The surface covered by this nanobody was a stretch of helix and some nearby loop residues on a PilZ domain-containing protein from Myxococcota. Small and hydrophobic side chains ran along the helix, with charged ones at either end and in the adjoining loop. All structures and binding effects described here were computed, and none was measured.

Target sequence: MTLGAITIAQGGQGEALAFAGEVLHVVIERAYAPGAPLSITLAREAGALSLSGKTIGSKRREDGRFDVRVRLVSLRREDRATLEALAAVRG

Starting nanobody: QVQLVESGGGLVQPRGSLRLSCAASGFTSPIALYSWYRQAPGKEREMVSTIVVSTGTTNYSDSVKGRFTISRDNAKNTVYLHMNSLKPEDTAVYYCNALDRFLEPWGQGTQVTVSS

Predicted structure:
């Protein structure tokens, strides 16, 4: 079960899979260079979560999508709590 | 069926206090996060407070910090919002939200009106 569907302002969409240590793990249709800034919208029934971060790295999957790890920056305390709760019950 | 029921709203004078309650029922997995939101006429719904069930960690919007307190009754699947030092700008419908493994439902809301 994923944390939810995501869209990337810089391009691409996919799913958030995990969150720990301020790092969000996503699967998306394209790769990004390490250090690339990303603006991520995570869809939720309770209202979208707007996140900013920088890519750590991308790895191509067998299905052609990319595992991308994003270090979140300026993460608000309430958004961290939400991500931690999502990861605990859905990750 | 999953349900959240808010109560405790009403009309109150400035600098007054209210306690809101949100009773959760019908969830099939443990609730991980409770949240209070509010929506004033003509405005977007905004976060007021959250509590993480497993750790007890609480968060507050800047507009309510120091005046509002979220708490939870472990025995009853109920969360509270203790509102003190109320201001006219706190006038809104207050909504409860709960996150579990499958769902993030909203309650129907309870009106809080602070007279000016």
């Amino acid at each position: 079960m994923t944390l939810g569907a995501i869209t990337i302002a810089q391009g691409g969409q996919g799913e958030a899979l995990a969150f720990a240590g301020e790092v969000l793990h996503v699967v998306i249709e394209r790769a990004y260079a390490p250090g690339a800034p990303l603006s991520i919208t995570l869809a939720r029934e309770a209202g979208a979560l707007s996140l900013s971060g920088k890519t750590i790295g991308s790895k191509r999957r067998e299905d052609g999508r990319f595992d991308v790890r994003v270090r979140l920056v300026s993460l608000r305390r309430e958004d961290r709590a939400t991500l931690e709760a999502l990861a605990a019950v859905r990750g | 069926q999953v349900q959240l029921v808010e109560s405790g709203g009403g009309l109150v004078q400035p600098r007054g206090s209210l306690r809101l309650s949100c009773a959760a029922s019908g969830f099939t997995s443990p609730i991980a996060l409770y949240s209070w939101y509010r929506q004033a006429p003509g405005k977007e719904r905004e976060m007021v407070s959250t509590i993480v069930v497993s750790t007890g960690t609480t968060n507050y919007s800047d507009s309510v910090k120091g005046r509002f307190t979220i708490s939870r009754d472990n025995a009853k699947n109920t969360v509270y919002l203790h509102m003190n030092s109320l201001k006219p700008e706190d006038t809104a419908v207050y909504y409860c939200n709960a996150l579990d493994r499958f769902l993030e439902p909203w309650g129907q809301g309870t009106q809080v009106t602070v007279s000016s």

Residues are numbered sequentially along each chain, not by an antibody scheme. On the target, the helical part of the site ran from Arg77 to Arg90, and the loops supplied Met1, Arg44, Glu45 and Ala46. Every change was made to the nanobody, starting from the best design so far, called the current lead.

The first step was Asp100→Lys + Phe102→Leu in CDR3. Asp100 made a backbone hydrogen bond to the target's Arg90, and Phe102 rested on its Met1. The pair scored below the starting design. Leucine still reached Met1, but lysine lost the hydrogen bond. A positive charge near Arg90 may have been unwelcome, though the two changes could not be separated.

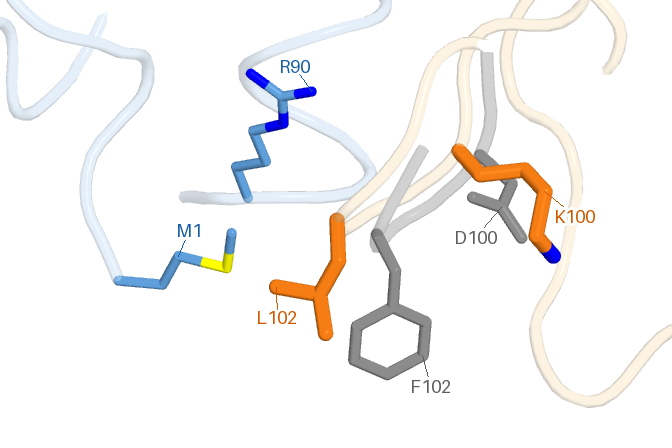
Asp100→Lys + Phe102→Leu near Met1 and Arg90, with old side chains gray, new ones orange and target residues blue. Here and below, any dashes link polar atoms that lie close in one sampled model; the description keeps to bonds found in a majority of the models.

Leu99→Glu replaced a CDR3 side chain that lay against Ala85 and Leu86 on the target helix. Computed binding fell sharply. The glutamate formed a salt bridge with the target's Arg44, while the nanobody's Glu104 lost its own bridge to Arg44 and paired with Arg90. Putting a charge on a hydrophobic patch probably cost more than the rearranged pairs returned.

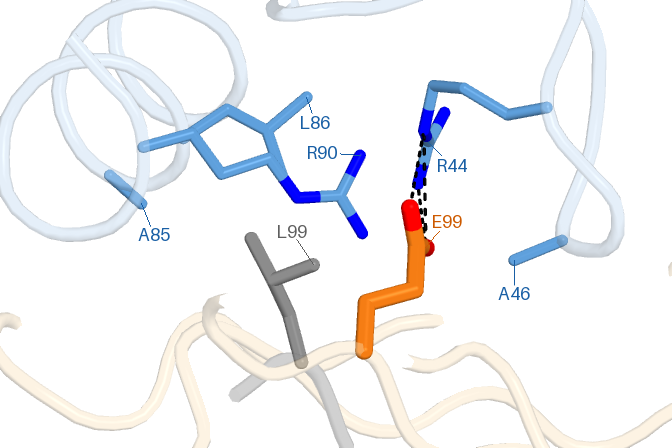
Leu99→Glu with the target's Arg44, Ala85, Leu86 and Arg90.

Next came Glu104→Asn, also in CDR3. The glutamate lay along the target's Arg44, Glu45 and Ala46, with a salt bridge to the arginine and hydrogen bonds to the loop's backbone. The change was predicted to be harmful. Asparagine kept only a backbone hydrogen bond to Glu45, suggesting that a shorter, neutral side chain could not hold this loop as well.

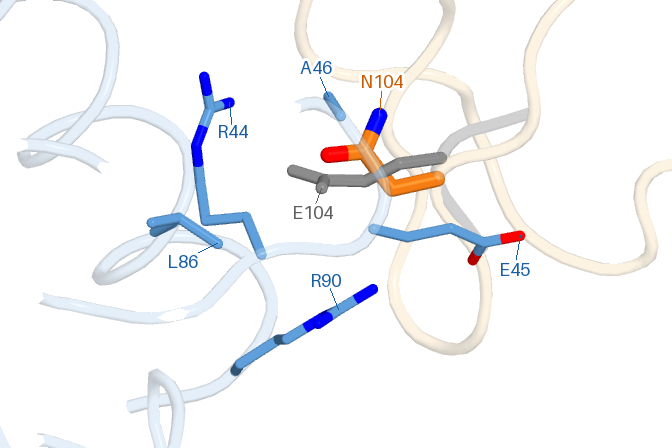
Glu104→Asn beside the target's Arg44, Glu45 and Ala46.

In CDR2, Val52→Asn altered a residue that sat against the target's Ala81. It scored above the starting design and became the current lead. Asparagine made no lasting contact, but the nanobody's Leu33 now reached Ala81, and Glu104 added a salt bridge to the target's Arg90. The benefit may have come indirectly, from a small shift in how the nanobody sat.

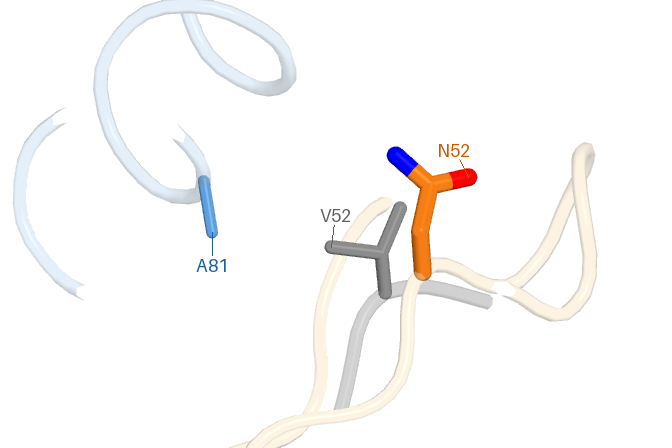
Val52→Asn near the target's Ala81.

Phe102→Tyr added a hydroxyl to the ring resting on the target's Met1. This was predicted to be harmless but no improvement, so phenylalanine stayed. Tyrosine only grazed Met1 and Arg90, which suggested that close packing here mattered little.

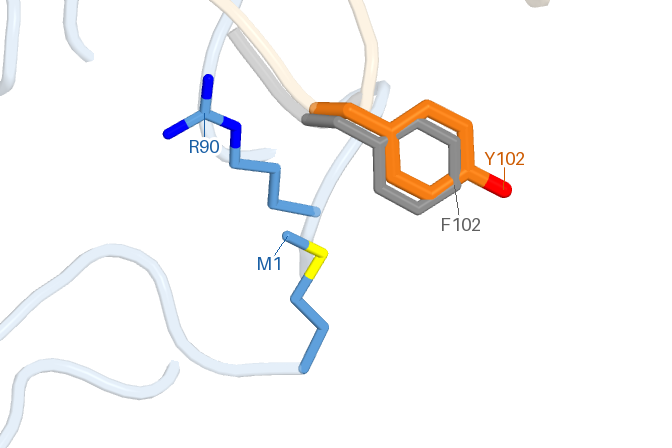
Phe102→Tyr with the target's Met1 and Arg90.

Leu103→Thr changed a CDR3 residue that just brushed the target's Glu45 and Arg90. Computed binding went up, and the threonine joined Asn52 in the current lead. Its contacts were as faint as leucine's and did not explain the gain, though a small polar group may suit these charged neighbors better.

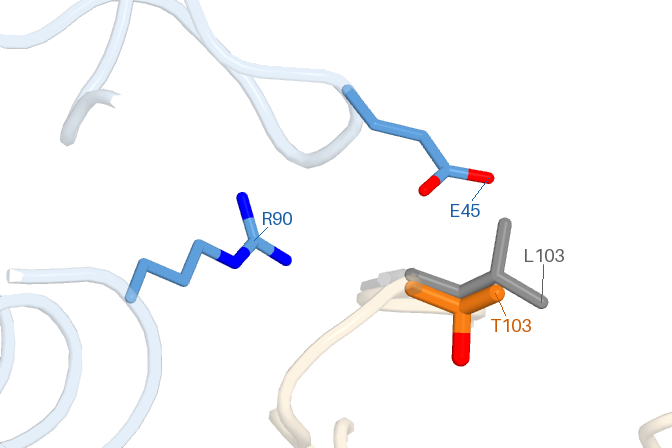
Leu103→Thr near the target's Glu45 and Arg90.

In CDR1, Leu33→Tyr enlarged the side chain lying over the target's Ala81 and Ala85. The variant scored far below the current lead. Tyrosine touched both alanines and Thr82, yet the distant Glu104 lost its packing on Arg44 and its salt bridge to Arg90. The bulky ring may have nudged the whole nanobody out of position.

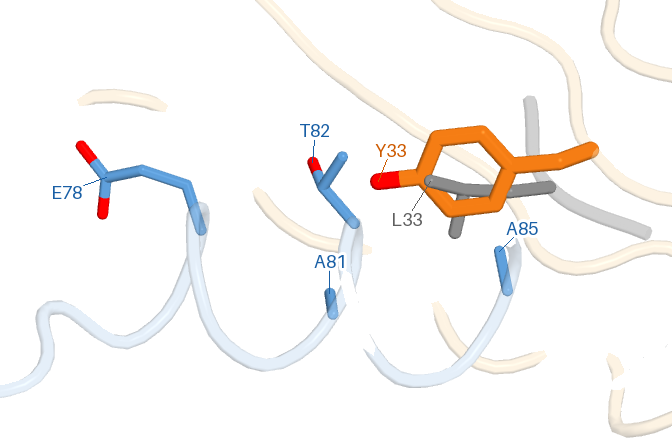
Leu33→Tyr against the target's Ala81, Thr82 and Ala85.

The following step combined Arg101→Tyr + Thr103→Leu. Arg101, in CDR3, lay on the target's Met1 and Val89, hydrogen-bonded to the backbone of Val89, and bonded to Arg90 through its own backbone. Thr103 had little contact. Together the changes were predicted to be very harmful. Tyrosine kept the packing but lost the bond to Val89. That loss and the reversal of the helpful threonine change could both have contributed.

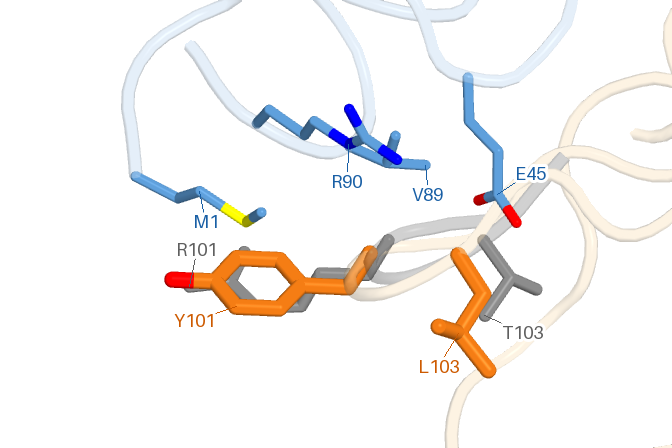
Arg101→Tyr + Thr103→Leu with the target's Met1, Glu45, Val89 and Arg90.

Ala32→Gln lengthened a CDR1 residue that skimmed the target's Ala85 and Val89. Computed binding held about level, and alanine was retained. Glutamine settled against Ala85, Ala88 and Val89, so there was room for it, but the extra contact brought no evident benefit.

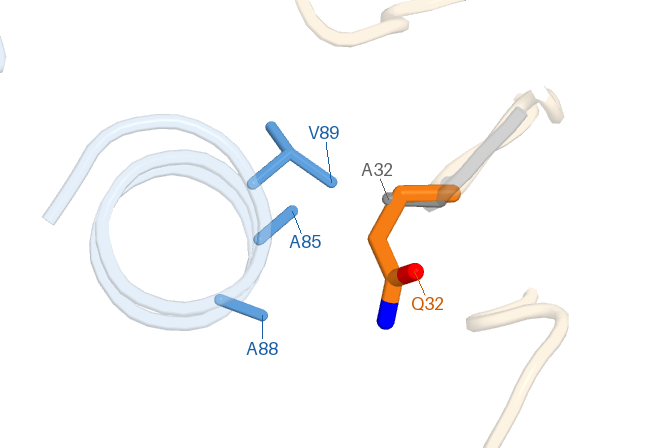
Ala32→Gln beside the target's Ala85, Ala88 and Val89.

Thr50→Ile changed a CDR2 residue that hardly reached the target's Ala81. It scored below the current lead. Isoleucine pressed against Glu78 and Ala81, while the nanobody's Asn59 lost touch with Arg77. A hydrophobic group may have been a poor neighbor for the charged Glu78.

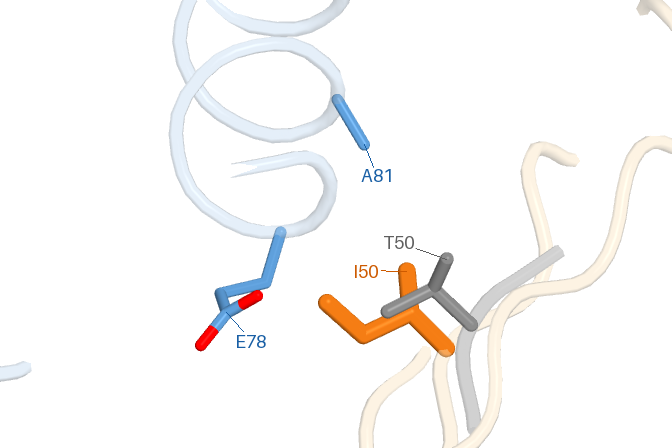
Thr50→Ile with the target's Glu78 and Ala81.

Leu33→Met + Asn59→Trp changed the leucine over the target's Ala81 and Ala85 along with the CDR2 asparagine against its Arg77. Computed binding dropped steeply. Methionine lay on Thr82 and Ala85, and tryptophan on Arg77 and Glu78. Meanwhile Arg77 lost a hydrogen bond to the nanobody's Tyr60 backbone and a salt bridge to its Asp62. The large ring may have disturbed these, but neither change was tested alone.

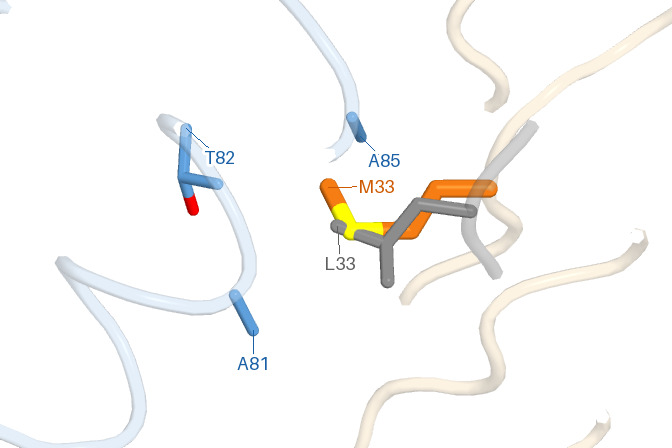
Leu33→Met near the target's Ala81, Thr82 and Ala85.

At the base of CDR3, Asn97→Ile replaced a residue in only glancing contact with the target's Ala46. The change was predicted to be strongly harmful. Isoleucine was no more engaged, and packing was lost elsewhere, by Leu33 on the target's Ala81, Arg101 on Val89 and Glu104 on Arg44. Such scattered losses hinted that the asparagine helped to shape CDR3.

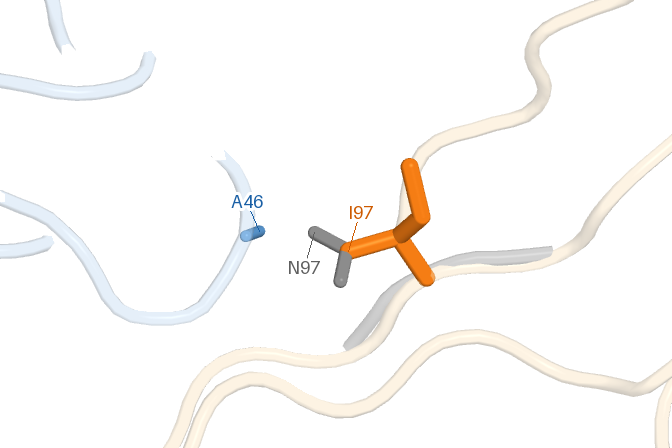
Asn97→Ile near the target's Ala46.

Asn97→Tyr put an aromatic ring at the same lightly touching position. Computed binding went down. Tyrosine hydrogen-bonded to the target's Arg44 and lay against Ala46, but Glu104 lost its packing on Arg44 and its backbone bond to Glu45. As with isoleucine, replacing the asparagine seemed to unsettle more useful contacts nearby.

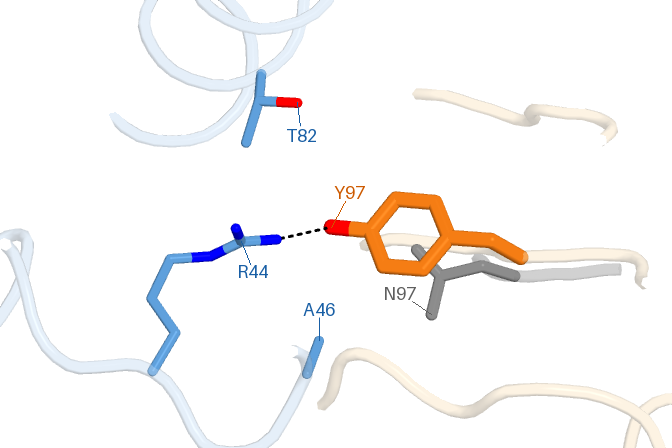
Asn97→Tyr with the target's Arg44, Ala46 and Thr82.

Thr50→Val swapped a hydroxyl for a methyl group on the residue at the fringe of the target's Ala81. It scored well below the current lead. Valine leaned on Glu78, the links from Tyr60 and Asp62 to the target's Arg77 disappeared, and Glu104 lost its bridge to Arg90. Since valine and threonine are nearly the same size, lost polarity was the likelier cause, in keeping with the isoleucine result.

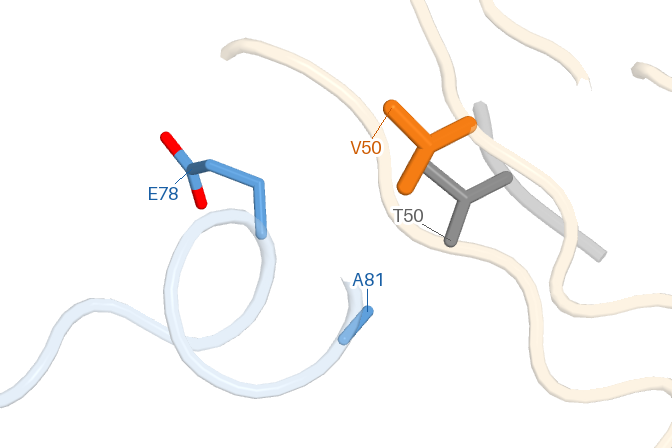
Thr50→Val with the target's Glu78 and Ala81.

Thr50→Asp + Asp100→Ser paired another change at that threonine with one at the aspartate whose backbone bonded to the target's Arg90. The combination was predicted to be helpful, and both changes entered the current lead. Asp50 only skirted Glu78 and Ala81, Ser100 preserved the backbone bond, and Thr103 gained a hydrogen bond to the target's Glu45. That bond may have helped, but the gain could not be assigned to either change.

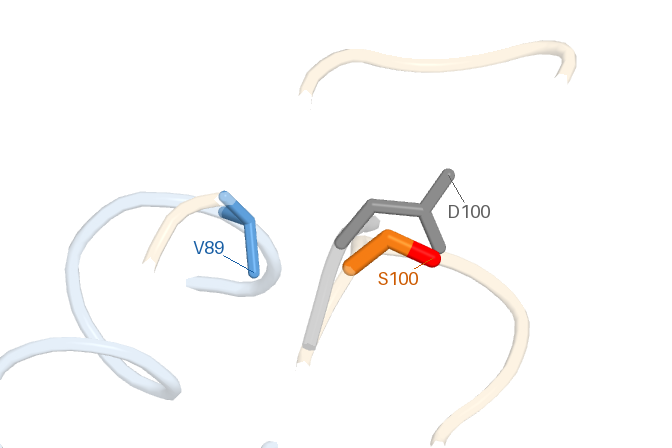
Asp100→Ser near the target's Val89.

Then came Ser100→Ala + Glu104→Lys. Ser100 held the backbone bond to the target's Arg90, and Glu104 formed salt bridges with both Arg44 and Arg90. Computed binding plunged. The variant could not be placed reliably on the target, so its contacts were unknown. A lysine between two arginines would be expected to repel them, although the alanine may have contributed too.

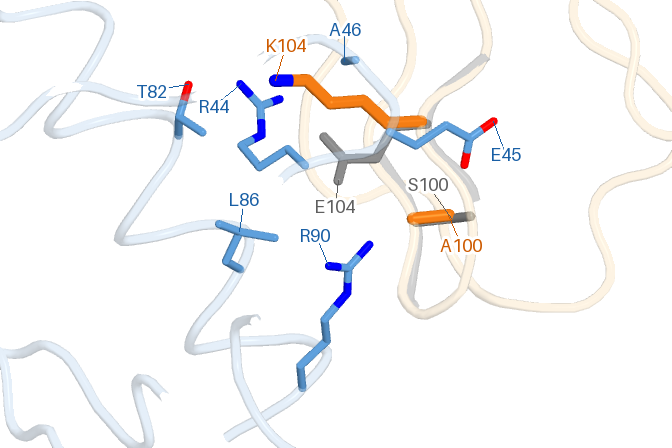
Ser100→Ala + Glu104→Lys, overlaid on the earlier design's pose, with the target's Arg44, Glu45, Ala46 and Arg90.

Glu104→Asp shortened the side chain bridging those arginines while keeping its charge. It scored about even with the current lead, which kept glutamate. Aspartate held on to Arg44 and bonded to the backbone of Ala46, though it no longer paired with Arg90 and sat close to the negative Glu45. Alongside the asparagine and lysine variants, this suggested that charge mattered more than length.

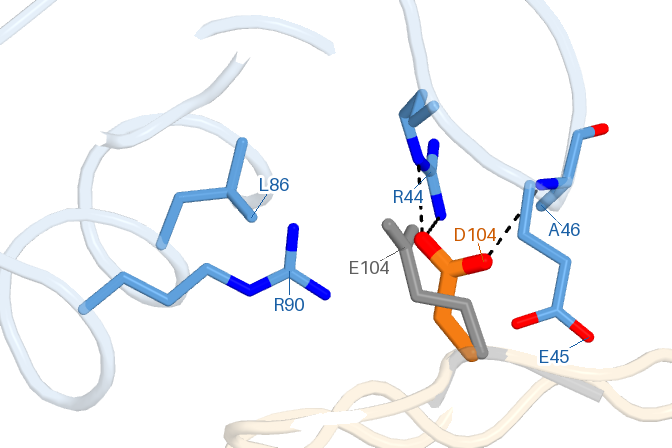
Glu104→Asp with the target's Arg44, Glu45, Ala46 and Arg90.

Leu33→Ala + Phe102→Leu trimmed the side chains that covered the target's Ala81 and Ala85 and its Met1, respectively. The pair was predicted to be harmful. Both replacements made only faint contact, and hydrogen bonds from Thr103 to the target's Glu45 and from the framework's Trp106 to Ala46 were lost. Reduced hydrophobic packing was a plausible cause, with each change's share unknown.

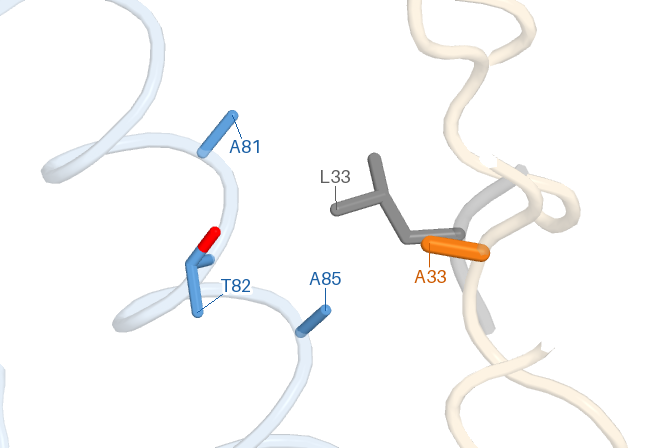
Leu33→Ala beside the target's Ala81, Thr82 and Ala85.

Arg101→Glu reversed the charge of the residue lying on the target's Met1 and Val89. Computed binding declined. Glutamate kept that packing and the backbone bond to Arg90 but, like tyrosine earlier, lost the bond to the Val89 backbone. Arginine can donate a hydrogen bond to a backbone carbonyl and a charged glutamate cannot, which probably accounted for some of the loss.

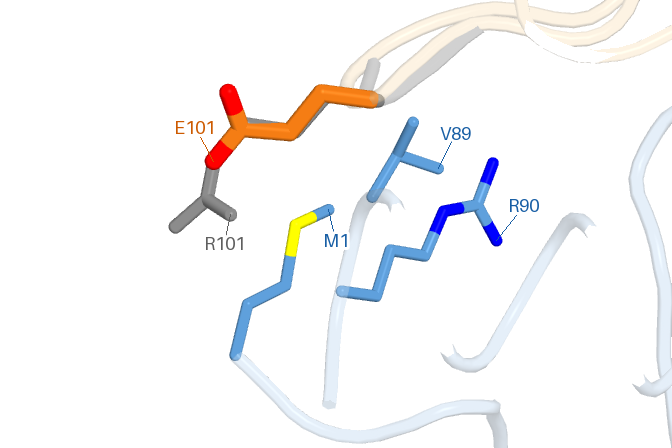
Arg101→Glu with the target's Met1, Val89 and Arg90.

The best design overall carried Thr50→Asp + Val52→Asn + Asp100→Ser + Leu103→Thr. It scored far above the starting nanobody, and its interface was predicted with confidence.

Final nanobody: QVQLVESGGGLVQPRGSLRLSCAASGFTSPIALYSWYRQAPGKEREMVSDINVSTGTTNYSDSVKGRFTISRDNAKNTVYLHMNSLKPEDTAVYYCNALSRFTEPWGQGTQVTVSS

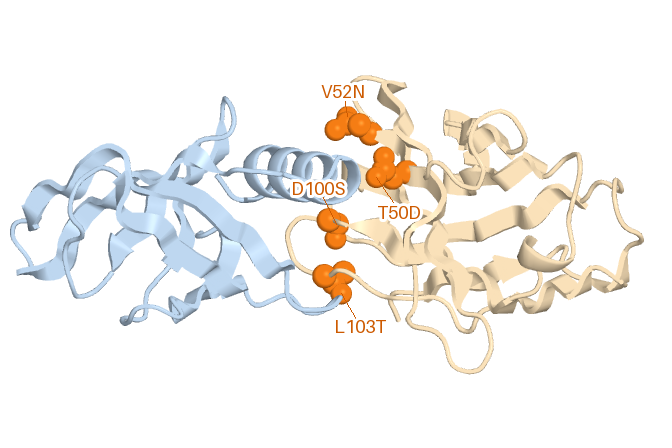
The whole final complex, with the target pale blue, the nanobody pale orange and the side chains that differ from the start as orange spheres.

For this target, the predictions favored a hydrophobic center with polar surroundings. The nanobody's Leu33 and Leu99 covered the target's Ala81, Ala85 and Leu86. An acidic residue at position 104 engaged Arg44, with glutamate also reaching Arg90, and Arg101 bonded to the backbone of Val89. The framework contributed too, with Asp62 pairing with Arg77 and Trp106 resting on Ala46. Around these, the best-scoring design had small polar residues at positions 50, 52, 97, 100 and 103, while position 32 tolerated glutamine and position 102 tyrosine.

The predictions argued against a charge at position 99, an aromatic ring at 33, hydrophobic side chains at 50, isoleucine or tyrosine at 97, and giving up either the arginine at 101 or the negative charge at 104. Extra contact at one position was seldom worth disturbing the polar links to the target's arginines.